Designing an antibody Fv against dihydrolipoamide acyltransferase

An arginine stands on a loop at one side of this site, offering a positive charge on a surface otherwise rich in acidic and hydrophobic residues. The target is dihydrolipoamide acyltransferase from Actinomycetota, possibly a single domain of it. Every structure here is modelled, and the effect of each mutation is inferred from the model's assessment of the interface, with nothing measured.

Target sequence: MGTSDPPIDVRIPHSGLVEEAVVLEWLVDDGQVVEAGVRLVVIELEKINLEIESPASGRIVILVPASDTEVVVGTTIAQIYA

Starting antibody: VH: DVQLQESGPSLVKPSQTLSLTCSVTGDSVSKSSWSWIRKFPGNRLEYMGYVLSSGRTGYNPSLKSRISITRDTSKNQYYLDLNSVTTEDTATYYCANYLLTYWGQGTLVTVSA VL: DIVLTQSPATLSVTPGNSVSLSCRASQSVSTRLHWYQQKSHESPRLLIKAAKTAESGIPSRFSGSGSGTDFTLSINSVETEDFGMYFCQQSYSSLKTFGGGTKLEIK

HC and LC mark the antibody's heavy and light chains, and residues without either label belong to the target. Numbering is sequential along each chain.

At the start, that arginine, R39, forms a salt bridge with HC D27 and hydrogen bonds with HC S32 and the backbone of HC K31. HC R56 pairs with D29, and LC R32 with D68. HC Y98 and LC S94 hydrogen-bond to E25, while HC L99 rests against V42, N49 and E51. Each candidate is compared with its parent, the best design so far, and replaces it only by coming out ahead.

What happens with LC R32I and LC Y92H?

Prediction: Computed binding goes down sharply. In the parent, LC R32 in CDR-L1 lies against L24 and pairs with D68, which LC Y92 in CDR-L3 only grazes. Isoleucine cannot form that salt bridge, a plausible cost, but the model cannot place this candidate reliably and neither mutation is tested alone.

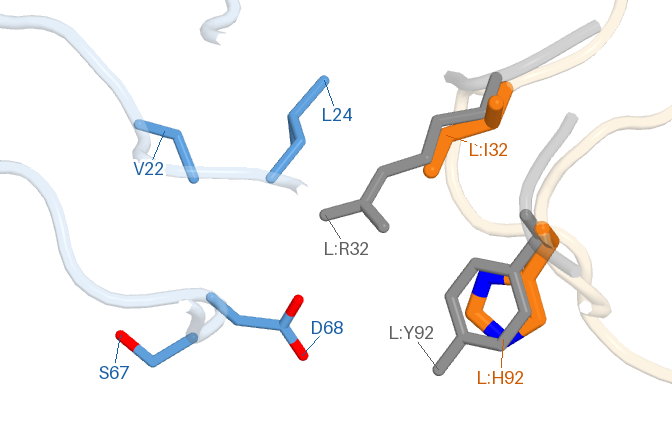
LC R32I and LC Y92H are overlaid on the parent's pose near V22, L24, S67 and D68, with old side chains gray, new ones orange and target residues blue. These views use one predicted model apiece and draw its polar contacts as dashes; a bond that most other predictions lack is treated as absent in the text.

How do HC D27Y and HC K31S fare in CDR-H1?

Prediction: The pair is predicted to diminish binding greatly. Tyrosine removes the charge that HC D27 offers R39, and serine is probably too short to cover G37 and V38 as HC K31 does. Either could loosen the hold on this loop, though no dependable pose emerges to show it.

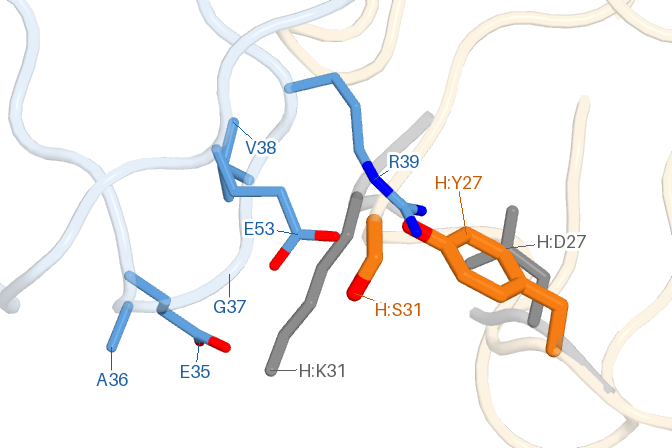
HC D27Y and HC K31S are overlaid on the parent's pose beside the loop from E35 to R39.

What follows from HC L99V with LC T31I?

Prediction: This candidate comes out far behind, and its pose is uncertain. HC L99 in CDR-H3 reaches V42, N49 and E51, whereas LC T31 in CDR-L1 merely brushes E44. The shorter valine may leave a gap, and isoleucine would put a nonpolar group near an acid.

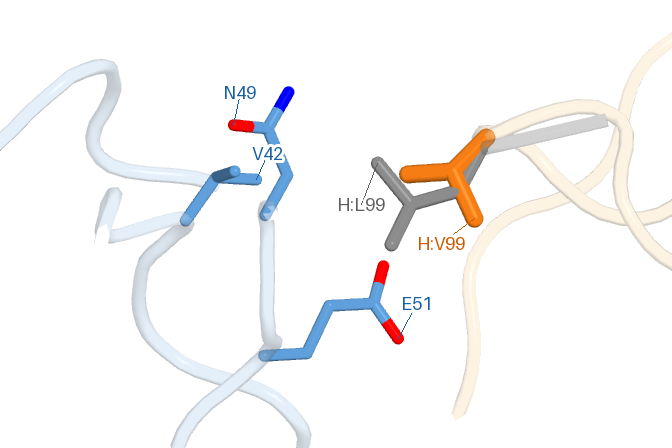
HC L99V is overlaid on the parent's pose with V42, N49 and E51.

What do HC T101E and LC S94K do?

Prediction: Computed binding goes up, and this candidate becomes the parent. In CDR-L3, the hydrogen bond from LC S94 to E25 gives way to a lysine that lies along the glutamate and forms a salt bridge. HC 101 in CDR-H3 has no consistent contact before or after. The new charge pair is the more visible explanation, although the two effects are not separated.

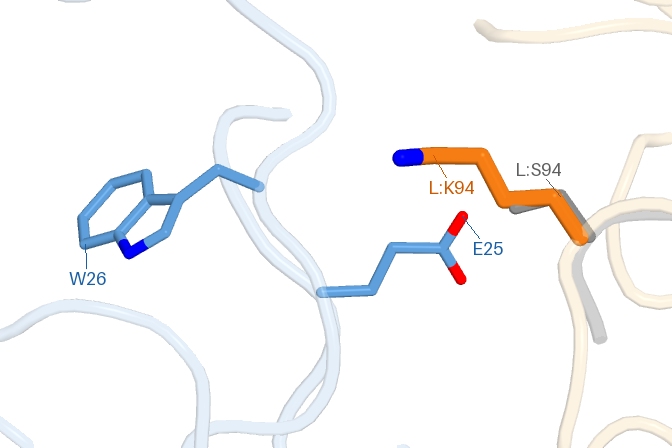
LC S94K is shown with E25 and W26.

Does combining HC K31L and HC S32A make a difference?

Prediction: Computed binding stays about level, so the parent is kept. Leucine gives up lysine's hydrogen bond to the A36 backbone but still covers G37 and V38 and keeps the backbone bond to R39. Alanine rests against R39 where serine hydrogen-bonded to it, and HC S53 loses a backbone bond to L27. These polar contacts may be dispensable, or gains and losses may cancel.

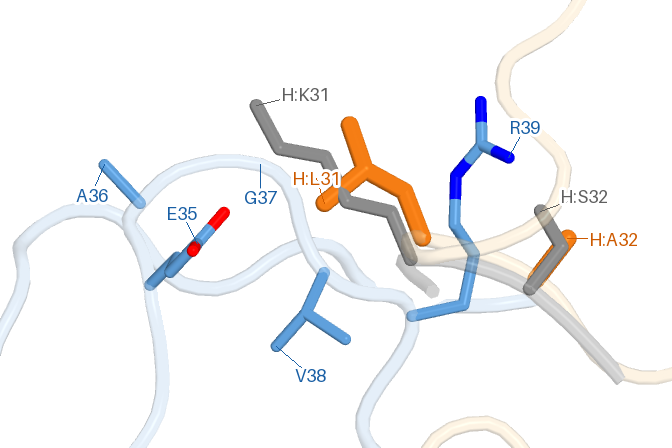
HC K31L and HC S32A are shown against the loop from E35 to R39.

Where do HC K31V and LC K94N leave the complex?

Prediction: They are predicted to destabilize it considerably. Valine keeps the contacts with G37, V38 and R39, losing the bond to A36 just as leucine does. The short, neutral asparagine hardly reaches E25. The missing salt bridge is a reasonable suspect, though valine's branching close to the backbone could also matter.

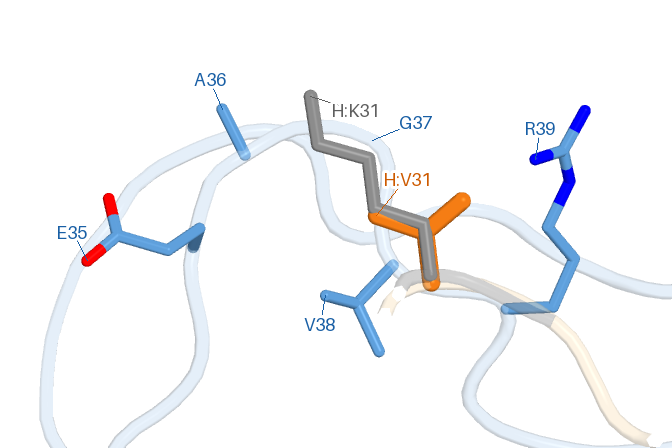
HC K31V is shown against the loop from E35 to R39.

What comes of HC L52I and HC Y98F?

Prediction: Computed binding drops steeply. Phenylalanine in CDR-H3 still lies against E25 and L27 but lacks the hydroxyl that bonds to E25. In CDR-H2, isoleucine only skims L27, where leucine sat snugly. Neighbouring HC S53 lets go of L27 and the R39 backbone and bonds to Q32 instead. Even these conservative mutations appear to disturb the fit in several places.

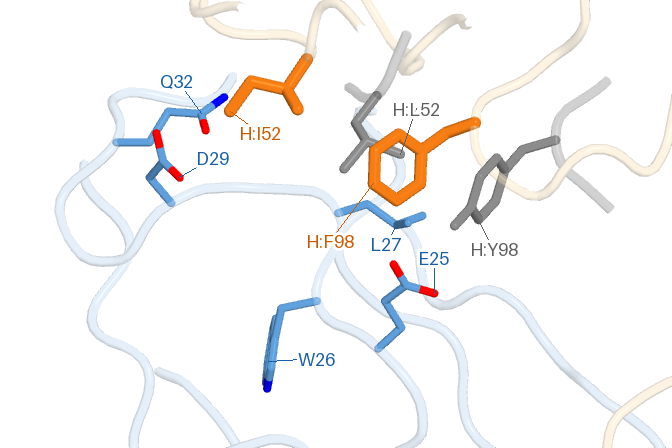
HC L52I and HC Y98F are shown with E25, W26, L27, D29 and Q32.

How does HC K31L do alongside LC A50Y?

Prediction: The pair is predicted to boost binding, and it becomes the parent. LC A50 in CDR-L2 scarcely meets K47, but tyrosine spreads over L24, E25, V42 and N49 and hydrogen-bonds to E25. A ring with a polar tip suits this mix of greasy and acidic groups. HC L31 again keeps G37, V38 and R39 while losing the A36 bond.

The pose also shifts: HC L52 and HC S53 leave L27, HC L99 meets it, and HC S53 and HC S54 engage Q32. The tyrosine seems the likelier source of the gain, though it is not tested alone.

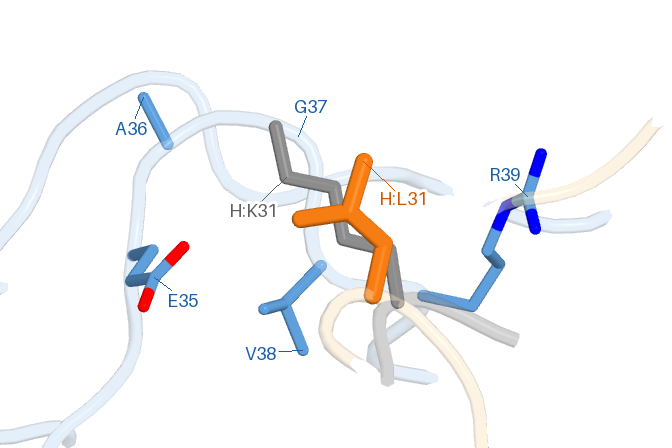
HC K31L is shown against the loop from E35 to R39.

What is the effect of HC S32D and LC Y50L?

Prediction: Computed binding goes down a long way. Aspartate turns the serine's hydrogen bond with R39 into a salt bridge, but leucine keeps only L24 and N49, losing V42 and E25. HC Y98 regains a bond to E25, while HC L99 leaves L27 and LC R32 loses bonds to the backbone of V23 and S67. An added salt bridge evidently does not guarantee a better interface.

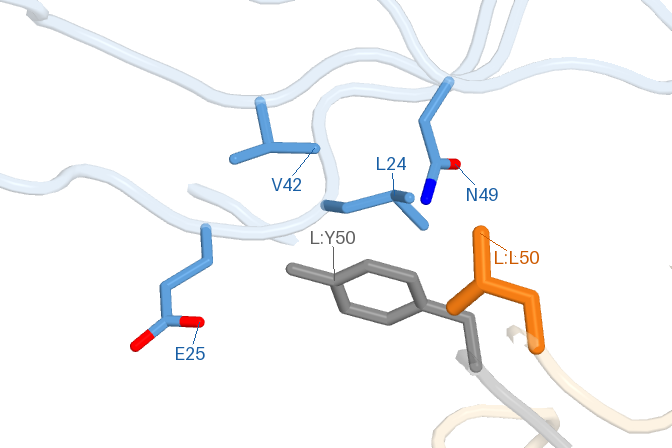
LC Y50L is shown with L24, E25, V42 and N49.

What if the mutations are HC S32P and HC L99Q?

Prediction: The candidate falls far behind, with no trustworthy pose. Proline removes the hydroxyl that bonds to R39 and may bend CDR-H1. Glutamine brings a polar amide to where leucine lies against L27 and V42, probably a poor match for that hydrophobic pair.

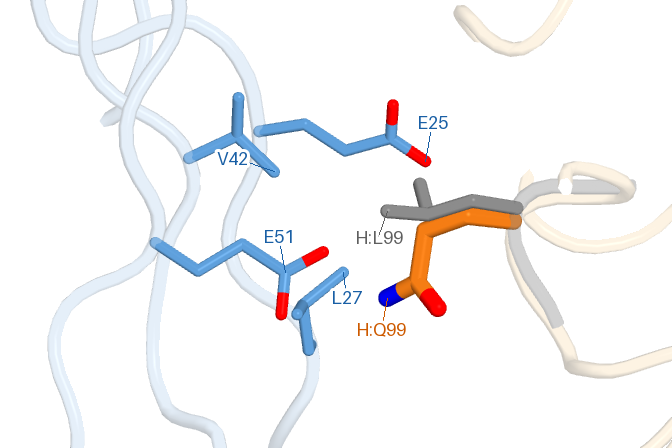
HC L99Q is overlaid on the parent's pose with E25, L27, V42 and E51.

How does the model respond to HC L31V and LC Y50A?

Prediction: Computed binding is much weaker. Valine retains leucine's contacts and also rests on R39, but alanine gives up everything the tyrosine held and just brushes K47 and I48. The pose shifts, with CDR-H2 leaving Q32 and recovering earlier bonds to L27 and R39. This fits the idea that the tyrosine supports the parent's orientation, though valine may share in the loss.

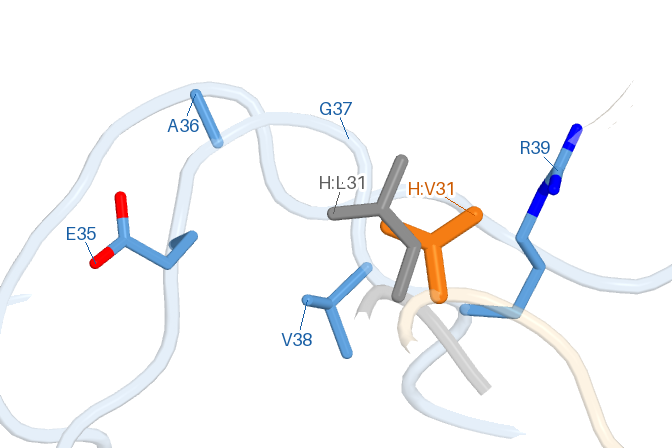
HC L31V is shown against the loop from E35 to R39.

What about HC S33A with HC L99I?

Prediction: This candidate comes out ahead and takes over as parent. HC 33 in CDR-H1 only grazes L27 as either serine or alanine. Isoleucine exchanges leucine's closer fit on L27 and V42 for light contact with E25, L27, V42 and E51. The contacts do not explain the gain.

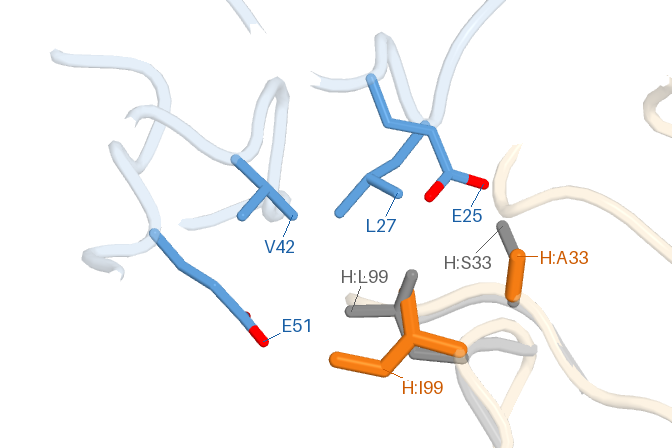
HC S33A and HC L99I are shown with E25, L27, V42 and E51.

What results from HC S54E and LC S91G?

Prediction: They are predicted to destabilize the complex severely, and the model settles on no clear pose. HC S54 in CDR-H2 sits against Q32, where glutamate would add bulk and negative charge to an already acidic neighbourhood. Glycine in CDR-L3 removes the side chain of LC S91, a hydrogen-bond partner of E25. Either could account for the drop.

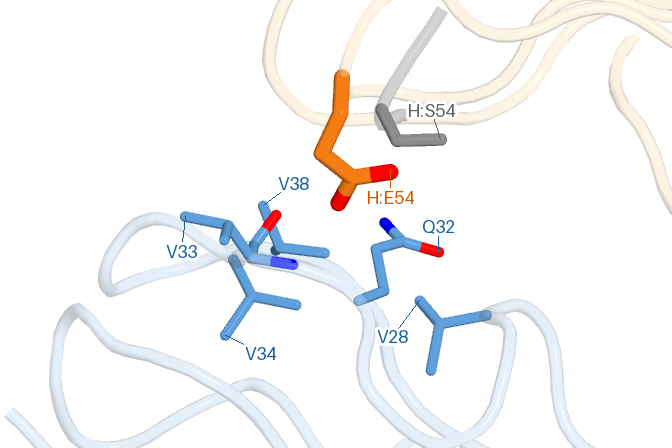
HC S54E is overlaid on the parent's pose with V28, Q32, V33, V34 and V38.

How do HC S54T and LC Y50K compare with the parent?

Prediction: They come out far behind, without a reliable pose. Threonine adds only a methyl group beside Q32. Lysine could in principle pair with E25, but a flexible chain is probably a poor substitute for the ring covering L24, V42 and N49.

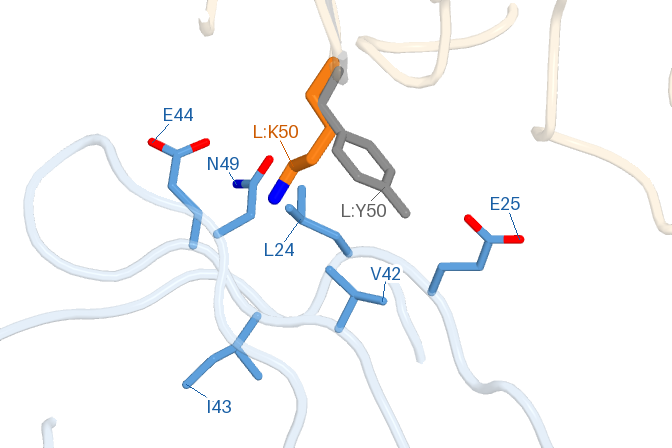
LC Y50K is overlaid on the parent's pose with L24, E25, V42, E44 and N49.

What happens when HC S53G joins HC I99G?

Prediction: Computed binding falls heavily, and the pose is unresolved. HC S53 bonds to Q32 and lies against V38, while HC I99 lightly contacts the surface around L27 and V42. Glycines remove both side chains and may make CDR-H2 and CDR-H3 too flexible.

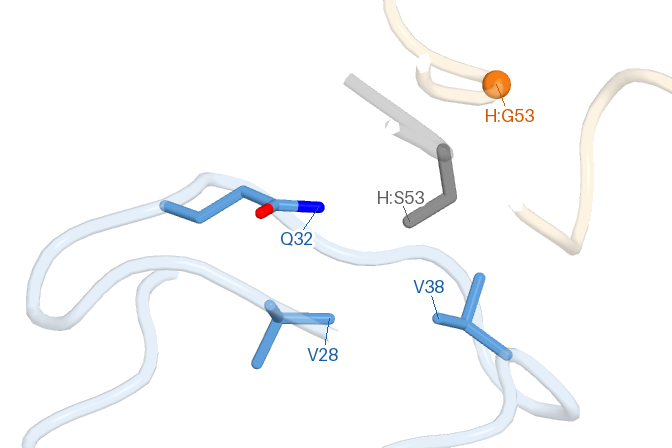
HC S53G is overlaid on the parent's pose with V28, Q32 and V38.

How do HC S30N and LC K49H turn out?

Prediction: A large loss of binding is predicted. HC S30 in CDR-H1 makes only glancing contact with E35 and V38, and the framework residue LC K49 rests against the target's N49. Histidine is shorter and mostly neutral, which may suit this acidic face less well, but without a credible pose the cause stays open.

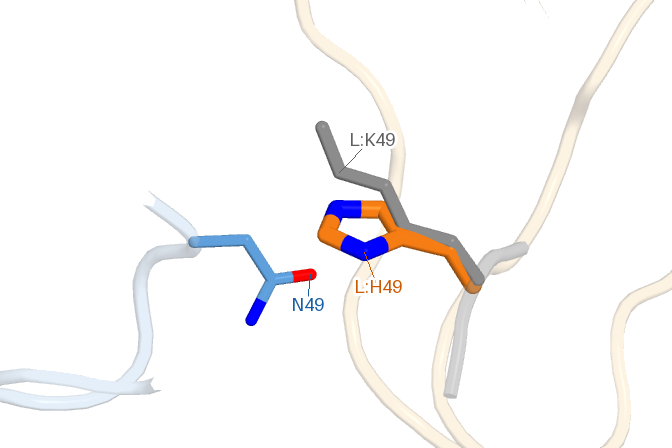
LC K49H is overlaid on the parent's pose beside the target's N49.

What do LC T31Q and LC Y50R bring?

Prediction: Computed binding goes down greatly. Glutamine lies against D68 and gains a backbone hydrogen bond to it, where threonine only grazed L24 and D68. Arginine keeps L24 and forms a salt bridge with E44, but abandons V42, N49 and E25. HC A33 and HC L52 settle onto L27, while HC S53 loses Q32 and V38. The new contacts apparently cannot replace those lost.

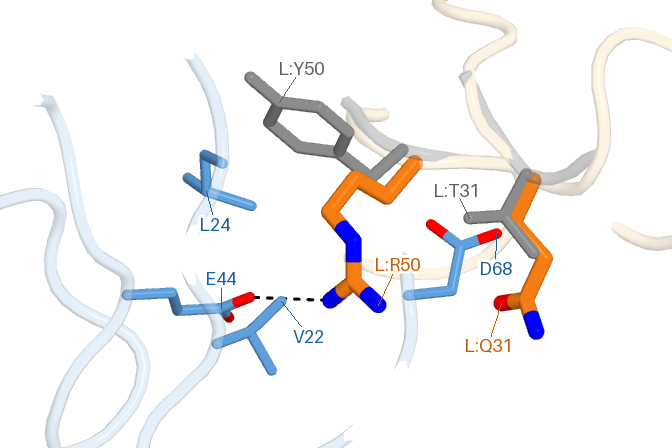
LC T31Q and LC Y50R are shown with V22, L24, E44 and D68, the parent overlaid on the new pose.

The best design overall carries HC K31L, S33A, L99I and T101E with LC A50Y and S94K. It comes out far ahead of the start in the prediction, and its interface is modelled with confidence.

Final antibody: VH: DVQLQESGPSLVKPSQTLSLTCSVTGDSVSLSAWSWIRKFPGNRLEYMGYVLSSGRTGYNPSLKSRISITRDTSKNQYYLDLNSVTTEDTATYYCANYILEYWGQGTLVTVSA VL: DIVLTQSPATLSVTPGNSVSLSCRASQSVSTRLHWYQQKSHESPRLLIKYAKTAESGIPSRFSGSGSGTDFTLSINSVETEDFGMYFCQQSYSKLKTFGGGTKLEIK

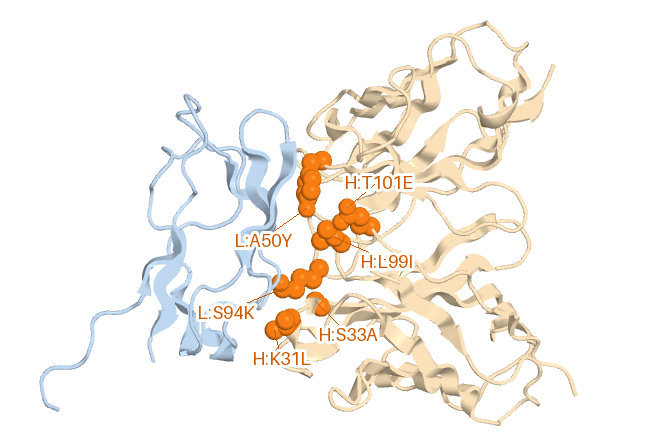
The final complex is shown with the target pale blue, the antibody pale orange and the mutated side chains as orange spheres.

What does this target want from a binder?

The predictions favor a tyrosine at LC 50, covering L24, V42 and N49 and bonding to E25, with LC S91 as another partner for that glutamate. Around it they favor positive side chains: LC R32 for D68, LC K52 for E44 and HC R56 for D29. The R39 loop is held by acidic HC D27, the hydroxyl of HC S32 and leucine at HC 31, while small polar residues at HC 53 and 54 fit Q32. HC Y98 covers L27, and HC 99 does best as isoleucine or leucine. Lysine at LC 94 arrives with a predicted gain, although its salt bridge is not among the final contacts, and HC E101 ends up near the like charge of E51.

The predictions argue against replacing the LC 50 ring, shrinking HC 99 or making it polar, putting valine at HC 31, removing the charged partners of R39 and D68, and trading broad surface contact for a single salt bridge. Because the mutations come in pairs, each of these position-by-position preferences remains an inference.